User: The target is acetyl-CoA carboxylase from Lactobacillaceae.

Target sequence: MTKDLKLMMARLTPLFKRRRQTRYWLSLVNQTYTPAYNFFMNVQPKDQRQRSIPLHSLTNYDLADLETFIGLLRQHTQLTIEYVGFEEMRWPESNRVIQWRPRRDE

Starting nanobody, numbered sequentially along the chain: EVQLVESGGGLVQPGGSLTLSCAASGFAVSINLMAWYRQAPGKKRELVAAISASGSTIYMDSVKGRFTISRDNAKNSVYLQMNSLRAEDTAVYYCARLTPYREDKASWGQGTLVTVSS

Structure prediction before any mutation:
């Protein structure tokens, strides 16, 4: 787990350049077929296509371990995490909903 | 009010042992992700060990087999048993309550100094 965090941050840090009019966020994809949790860095400059860049895969496919990993990750980045493939799931230790529906612009 | 108070730091010889304690108030350690971090001079704060609400433990590679994180729910306290200490373990050690949610803030103690020196 600590090796995974170091590897992920080493790939993430150079990609987060804090450019003006650019959105940065993380996606975490639940891959059930070949079990893994996959992290992506998303970069979207204004009026341009989003780039989604693979950061790291957690192959220890345990949701409680993932919950702990996110708690640790929060100490290293303030980026928002978009959850994909976690519909109707809850974190096993906190019992909070994992995947929030995207807010539609009103 | 959430408070975390570390104690047990000090000067110890290489190969020695030390037990750090973290007394918590304002919340229950038994239902939170608790961690020990350390910061050596001129370095960034790094995770040492964590214990989840379910009691699962995590260690950085360099301390595995030497350090043990534990908790005592009745005393609302978290411990770090440090054995076979090395000079590179010299740092200020911090107790923390962590959260996986962006909107919640982590809570930190003031730290306790551990010096490993001949």
């Amino acid at each position: 787990m600590t090796k995974d965090l170091k590897l992920m941050m080493a790939r993430l840090t150079p990609l987060f350049k804090r450019r003006r009019q650019t959105r940065y966020w993380l996606s975490l994809v639940n891959q059930t077929y070949t079990p893994a949790y996959n992290f992506f860095m998303n970069v979207q400059p204004k009026d341009q296509r989003q780039r989604s860049i693979p950061l790291h895969s957690l192959t220890n496919y345990d949701l409680a371990d993932l919950e702990t990993f996110i708690g640790l990750l929060r100490q290293h980045t303030q980026l928002t995490i978009e959850y994909v493939g976690f519909e109707e799931m809850r974190w096993p230790e906190s019992n909070r909903v994992i995947q929030w529906r995207p807010r539609r612009d009103e | 009010e959430v408070q975390l108070v570390e104690s047990g730091g000090g000067l110890v010889q290489p190969g020695g042992s030390l037990t750090l304690s973290c007394a918590a108030s304002g919340f229950a350690v038994s239902i939170n992700l608790m961690a020990w971090y350390r910061q050596a001079p001129g370095k960034k704060r790094e995770l040492v060990a964590a214990i989840s609400a379910s009691g699962s433990t995590i260690y950085m590679d360099s301390v595995k087999g030497r350090f043990t994180i534990s908790r005592d729910n009745a005393k609302n306290s978290v411990y770090l048993q440090m054995n076979s200490l090395r000079a590179e373990d010299t740092a200020v050690y911090y107790c923390a309550r962590l959260t996986p949610y962006r909107e919640d803030k982590a809570s930190w103690g003031q730290g306790t100094l551990v010096t490993v020196s001949s």

All structures and outcomes here are computed predictions, untested by experiment.

What does Glu103Asp in the binder's CDR3 do?

Reply: Predicted affinity is about the same, so the starting design remains the incumbent. Glu103 has no steady contact, whereas Asp103 forms a salt bridge with target Arg96. Binder Pro100 meanwhile loses its backbone hydrogen bond to target Arg74, which may offset the gain.

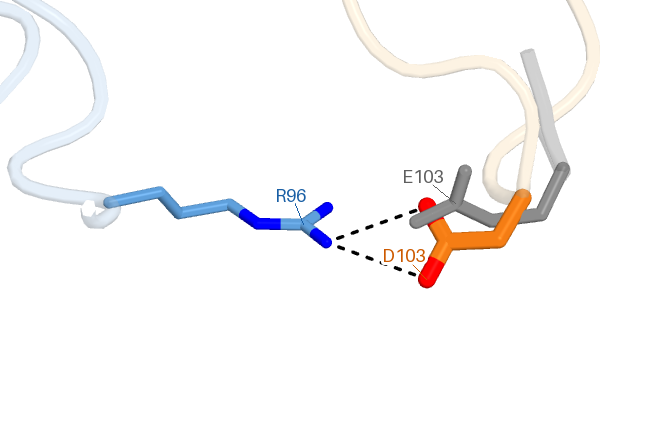
Glu103Asp beside target Arg96, with the old side chain gray, the new one orange and the target blue. Each close-up shows one of several predicted models, with close polar atoms joined by dashes; the text counts only contacts that most of the models share.

User: What about Thr99Ser with Asp104Glu, both in CDR3?

Reply: Predicted affinity rises, and this variant becomes the incumbent. Ser99, like threonine, only grazes target Gly71 and Arg74, and Glu104 keeps the salt bridge to target Arg96. The longer acid may reach its partner more comfortably, but this step cannot separate the two substitutions.

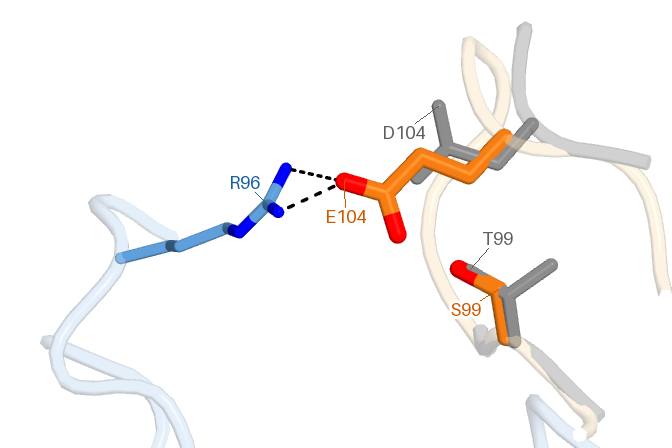
Thr99Ser and Asp104Glu with target Arg96.

User: How does Pro100Lys in the same loop fare?

Reply: Predicted affinity falls sharply. Pro100 rests against target Ile70, and its backbone hydrogen-bonds to target Arg74. With lysine, the binder cannot be placed reliably. Proline restricts the backbone, so it may hold CDR3 in a shape that fits this target helix.

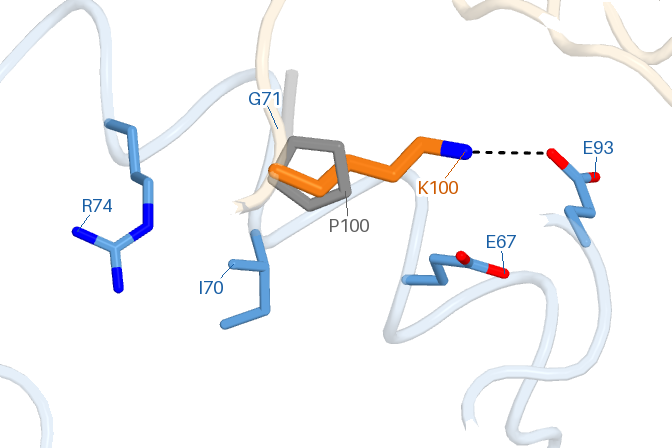
Pro100Lys with target Glu67, Ile70, Gly71, Arg74 and Glu93.

User: And Ser99Met, next door?

Reply: Predicted affinity is much lower. Ser99 only brushes target Gly71 and Arg74, yet methionine leaves no dependable model of the complex. Such faint contacts do not explain the loss.

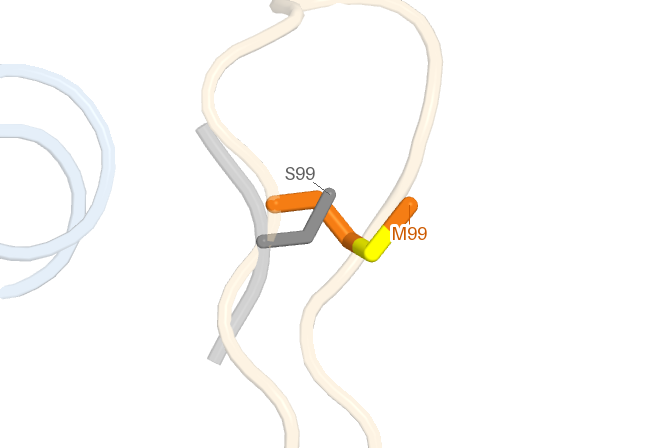
Ser99Met, with no target residue near enough to be drawn.

User: What happens with Ser52Glu in CDR2 plus Ser99Gln?

Reply: There is a large decrease in predicted affinity, and the binding arrangement becomes uncertain. Ser52 hydrogen-bonds to target Glu93, so a glutamate there could bring like charges together. However, the lightly contacting Ser99 is also replaced, and either substitution could be responsible.

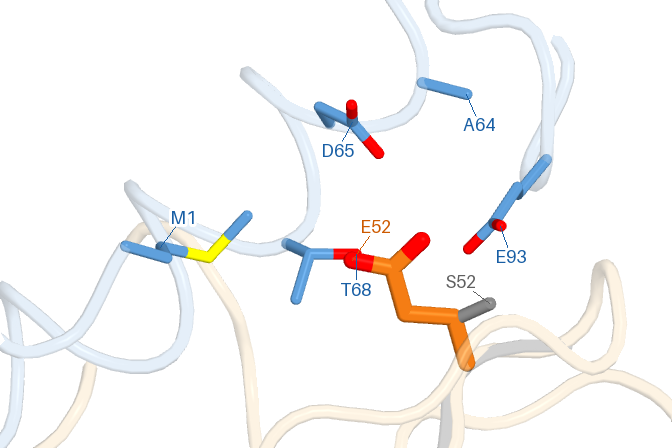
Ser52Glu laid onto the incumbent's pose, near target Asp65, Thr68 and Glu93.

User: What about Pro100Asp and Tyr101Ile in CDR3?

Reply: Predicted affinity falls steeply, again without a trustworthy pose. In the incumbent, Pro100 meets target Ile70 and Arg74, while Tyr101 lies against target Trp91, Ser94 and Arg96 and hydrogen-bonds to Glu67 and Ser94. Removing a rigid residue and a broad aromatic ring together probably disrupts the loop's fit.

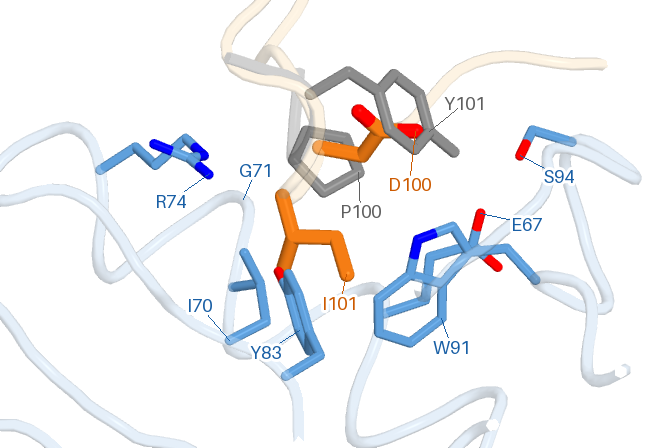
Pro100Asp and Tyr101Ile laid onto the incumbent's pose, near target Glu67, Ile70, Arg74, Trp91 and Ser94.

User: How do Ile58Thr in CDR2 and Glu104Val in CDR3 do together?

Reply: They leave predicted affinity far lower. Ile58 sits against target Met1 and Thr68, whereas threonine only skims Met1 and Thr2. Valine cannot keep the salt bridge to target Arg96, and binder Arg102 stops packing against target Thr80. The lost charge pair is a plausible cause, though this step does not isolate it.

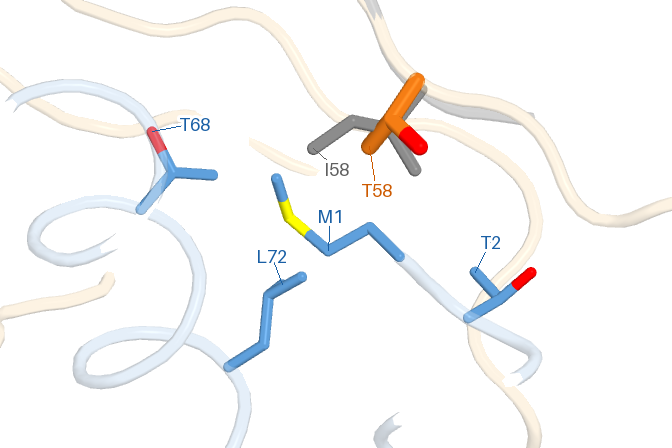
Ile58Thr with target Met1, Thr2, Thr68 and Leu72.

User: What does Ala53Ser in CDR2 do?

Reply: Predicted affinity decreases. Alanine nestles against target Glu93, and serine keeps that contact while adding a hydrogen bond. The bond may not repay the cost of stripping water from the hydroxyl.

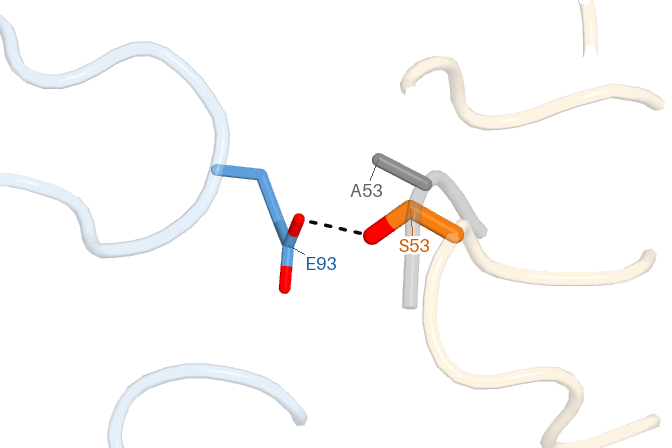
Ala53Ser beside target Glu93.

User: And Ile31Ser in CDR1 with Arg102Leu in CDR3?

Reply: Predicted affinity increases, and both substitutions join the incumbent. Position 31 has no steady target contact before or after. Arg102 touches and hydrogen-bonds to target Thr80, while leucine settles against target Arg74 and Gln78. A neutral, hydrophobic side chain may suit the neighborhood of Arg74 better than another positive charge, although Ser31 could contribute indirectly.

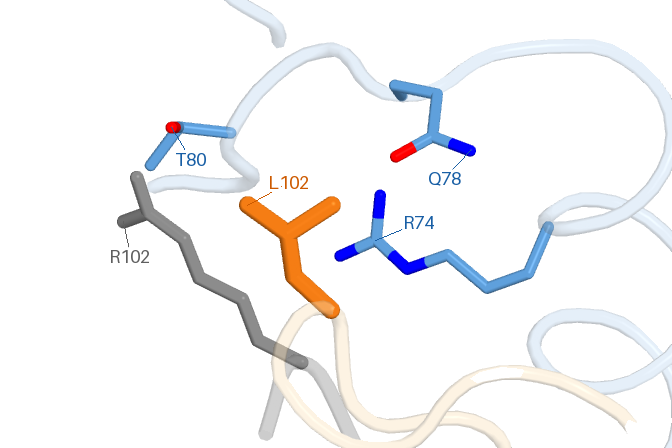
Arg102Leu with target Arg74, Gln78 and Thr80.

User: What comes of Ser99Tyr with Tyr101Leu?

Reply: Predicted affinity falls a long way. Tyr99 makes the same glancing contacts as serine. Leu101 retains target Arg96 but loses Trp91 and Ser94, suggesting that it cannot cover the surface a ring does. Binder Leu98 gains contact with target Gly71, but binder Glu103 loses the salt bridge to Arg96 that it makes in the incumbent.

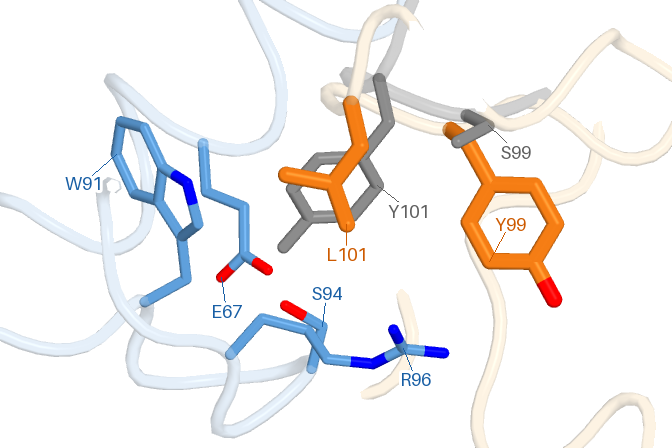
Ser99Tyr and Tyr101Leu with target Glu67, Trp91, Ser94 and Arg96.

User: How about Glu104Asp and Ala106Ser in CDR3?

Reply: Predicted affinity is lower. Asp104 still pairs with target Arg96, and Ser106 hydrogen-bonds to target Gln75, which alanine hardly reaches. Binder Leu102, however, loses its packing against target Gln78, so the pair may shift the loop unfavorably.

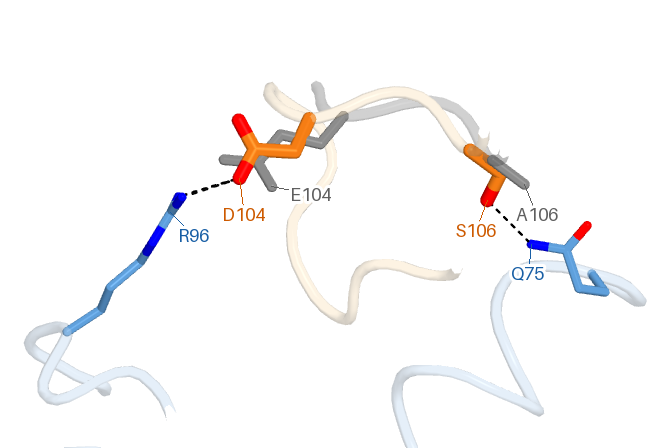
Glu104Asp and Ala106Ser with target Gln75 and Arg96.

User: What does Ile58Thr do by itself?

Reply: Predicted affinity is essentially unchanged, and the incumbent keeps isoleucine. Both side chains lie against target Met1. This points to Glu104Val as the likelier cause of the earlier paired loss, although the incumbent has changed since then.

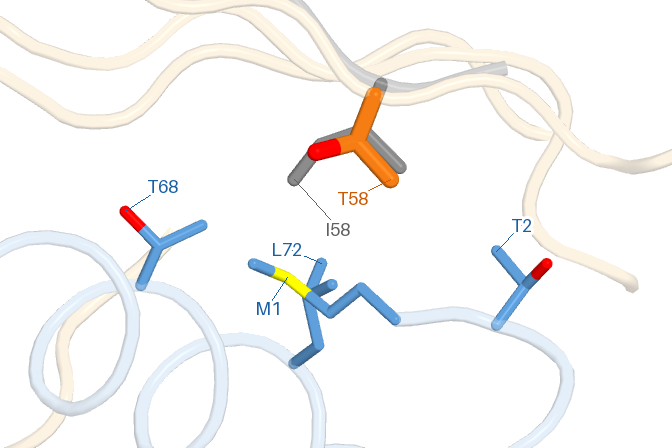
Ile58Thr with target Met1, Thr2, Thr68 and Leu72.

User: And Tyr101Phe?

Reply: Predicted affinity is higher, making this the incumbent. Phenylalanine keeps the ring against target Trp91, Ser94 and Arg96 and gives up the hydrogen bond to Ser94. The ring appears to be what matters, and the hydroxyl may cost more to bury than its bond returns.

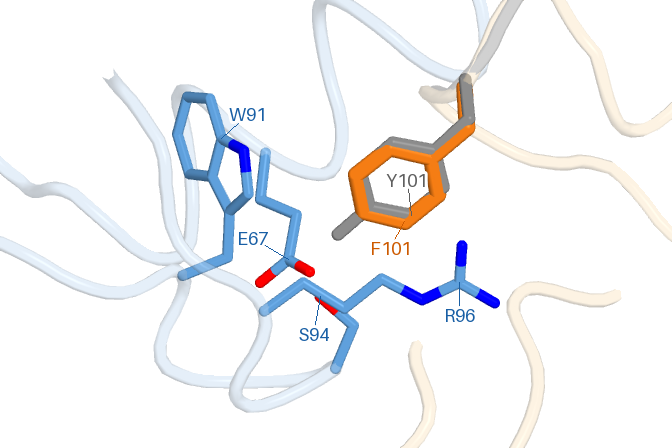
Tyr101Phe with target Glu67, Trp91, Ser94 and Arg96.

User: What about Ser54Arg in CDR2 with Ser99Tyr?

Reply: This step decreases predicted affinity. Ser54 hydrogen-bonds to target Glu93 through both backbone and side chain. Arginine keeps only the backbone bond and leans on target Ala64 and Glu93 without forming a salt bridge. Tyr99 just grazes target Ile70, Gly71 and Arg74, and binder Leu98 gains contact with Gly71. The lost hydroxyl bond may matter, but so may the change at 99.

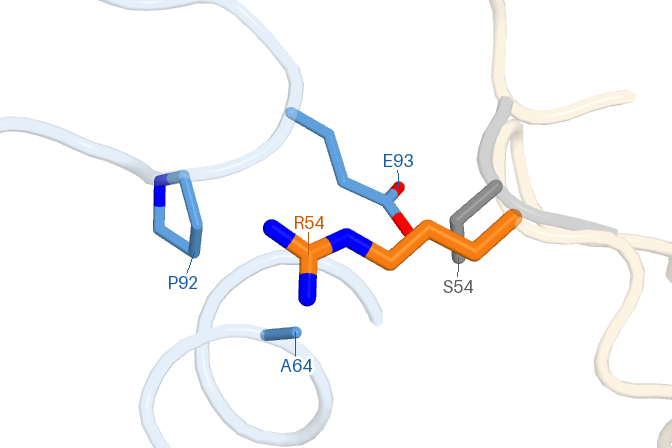
Ser54Arg with target Ala64, Pro92 and Glu93.

User: How do Ser52Thr and Ser99Lys fare?

Reply: Predicted affinity falls. In this incumbent Ser52 only brushes target Thr68 and Glu93. Threonine presses against Thr68, and binder Ala53 and Ser54 lose their hydrogen bonds to Glu93, perhaps because the extra methyl displaces CDR2. Lys99 keeps serine's faint contacts, and its share in the loss is unknown.

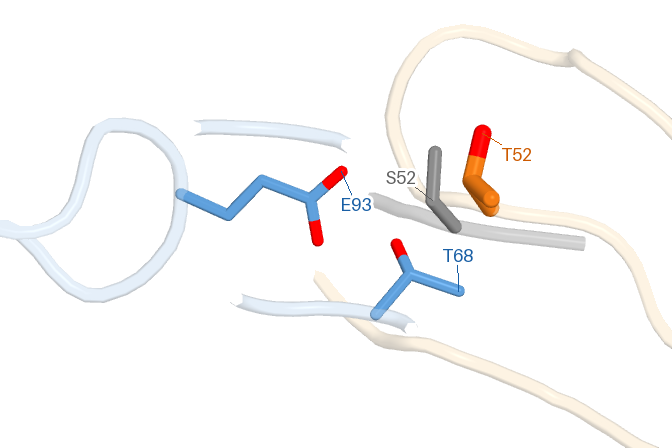
Ser52Thr with target Thr68 and Glu93.

User: What does Ala106Pro in CDR3 do?

Reply: Predicted affinity holds about level, so the incumbent stays. Proline sits against target Gln75 more fully than alanine, and the binder's framework Tyr37 also gains contact with it. The extra packing brings no evident benefit.

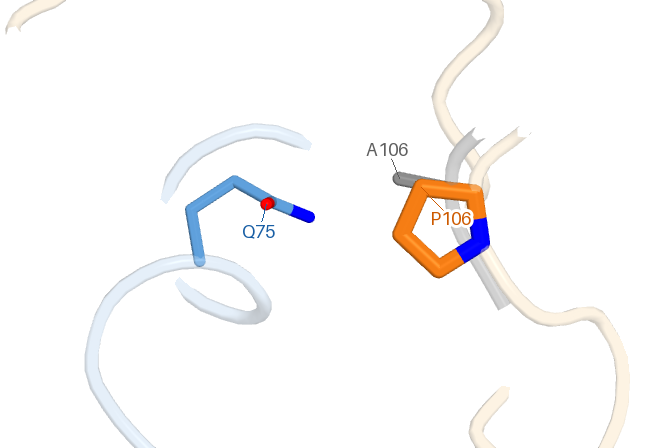
Ala106Pro beside target Gln75.

User: And Phe101Tyr with Glu103Gln?

Reply: The pair has lower predicted affinity. Tyr101 stays against target Trp91 and Arg96 but trades packing at Ser94 for a hydrogen bond, while neutral Gln103 loses the salt bridge to Arg96. Tyrosine already ranks below phenylalanine here, so the cost of removing the charge is unclear.

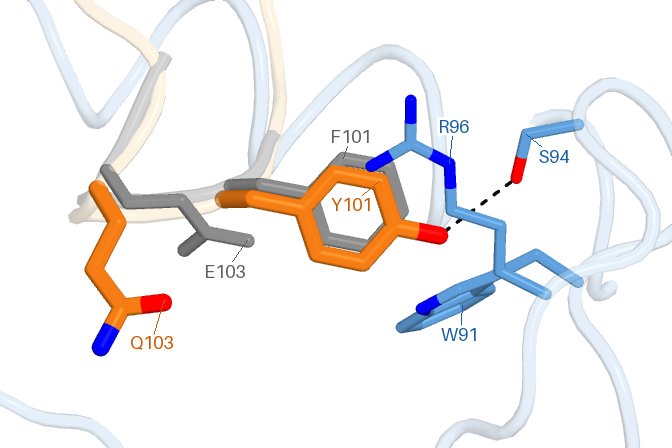
Phe101Tyr and Glu103Gln with target Trp91, Ser94 and Arg96.

User: What about Phe101Tyr with Leu102Tyr?

Reply: Predicted affinity decreases greatly. Tyr101 keeps the ring contacts and hydrogen-bonds to target Ser94, and both tyrosines bond to target Arg74 through their backbones. Tyr102 exchanges leucine's packing against target Arg74 and Gln78 for target Thr80 and Arg101, plus a hydrogen bond to the backbone of target Ile81. Binder Tyr37 and Leu98 also gain contacts, but binder Glu103 loses its salt bridge to Arg96. The additions apparently fail to make up for what is displaced.

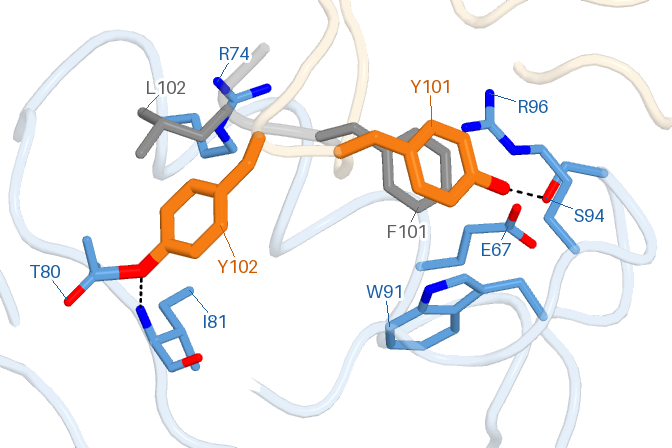
Phe101Tyr and Leu102Tyr with target Arg74, Thr80, Ile81, Trp91, Ser94 and Arg96.

User: Which design is best overall, and what does this target want from a binder?

Reply: The best carries Ile31Ser, Thr99Ser, Tyr101Phe, Arg102Leu and Asp104Glu. Its predicted affinity is far higher than the starting design's, and its interface is modelled with confidence.

Its sequence is: EVQLVESGGGLVQPGGSLTLSCAASGFAVSSNLMAWYRQAPGKKRELVAAISASGSTIYMDSVKGRFTISRDNAKNSVYLQMNSLRAEDTAVYYCARLSPFLEEKASWGQGTLVTVSS

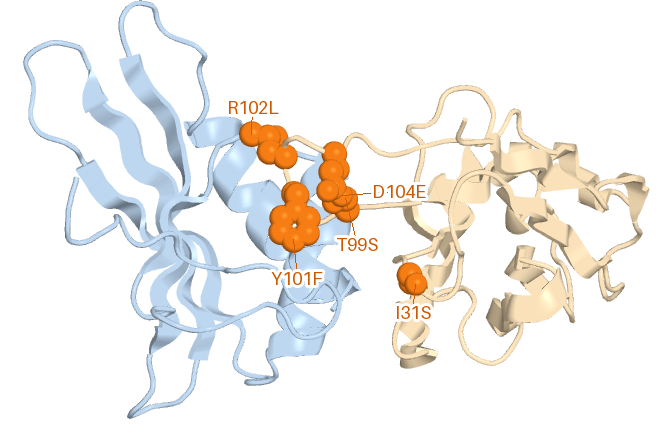
The final complex, with the target pale blue, the binder pale orange and side chains that differ from the start as orange spheres.

The predictions favor a CDR3 with a rigid Pro100 against the target helix from Glu67 to Arg74, and an aromatic Phe101 on target Trp91, Ser94 and Arg96. Beside them, hydrophobic Leu102 meets target Arg74 and Gln78, and glutamates at 103 and 104 pair with target Arg96. In CDR2 they favor small residues at 52 to 54, with Ala53 and Ser54 hydrogen-bonding to target Glu93.

Binder Leu33, Leu47 and Leu98 pack along target Thr68 to Gln75, and binder Asp61 pairs with target Lys3, though no step varies them. Threonine at binder position 58 and proline at 106 are tolerated without gain.

The predictions argue against replacing the binder's Ser99 or Pro100, removing the ring at 101 or the charge at 104, and enlarging residues 52 to 54. They also caution against adding a hydroxyl merely to gain a hydrogen bond, since predicted affinity is higher without one at both 53 and 101.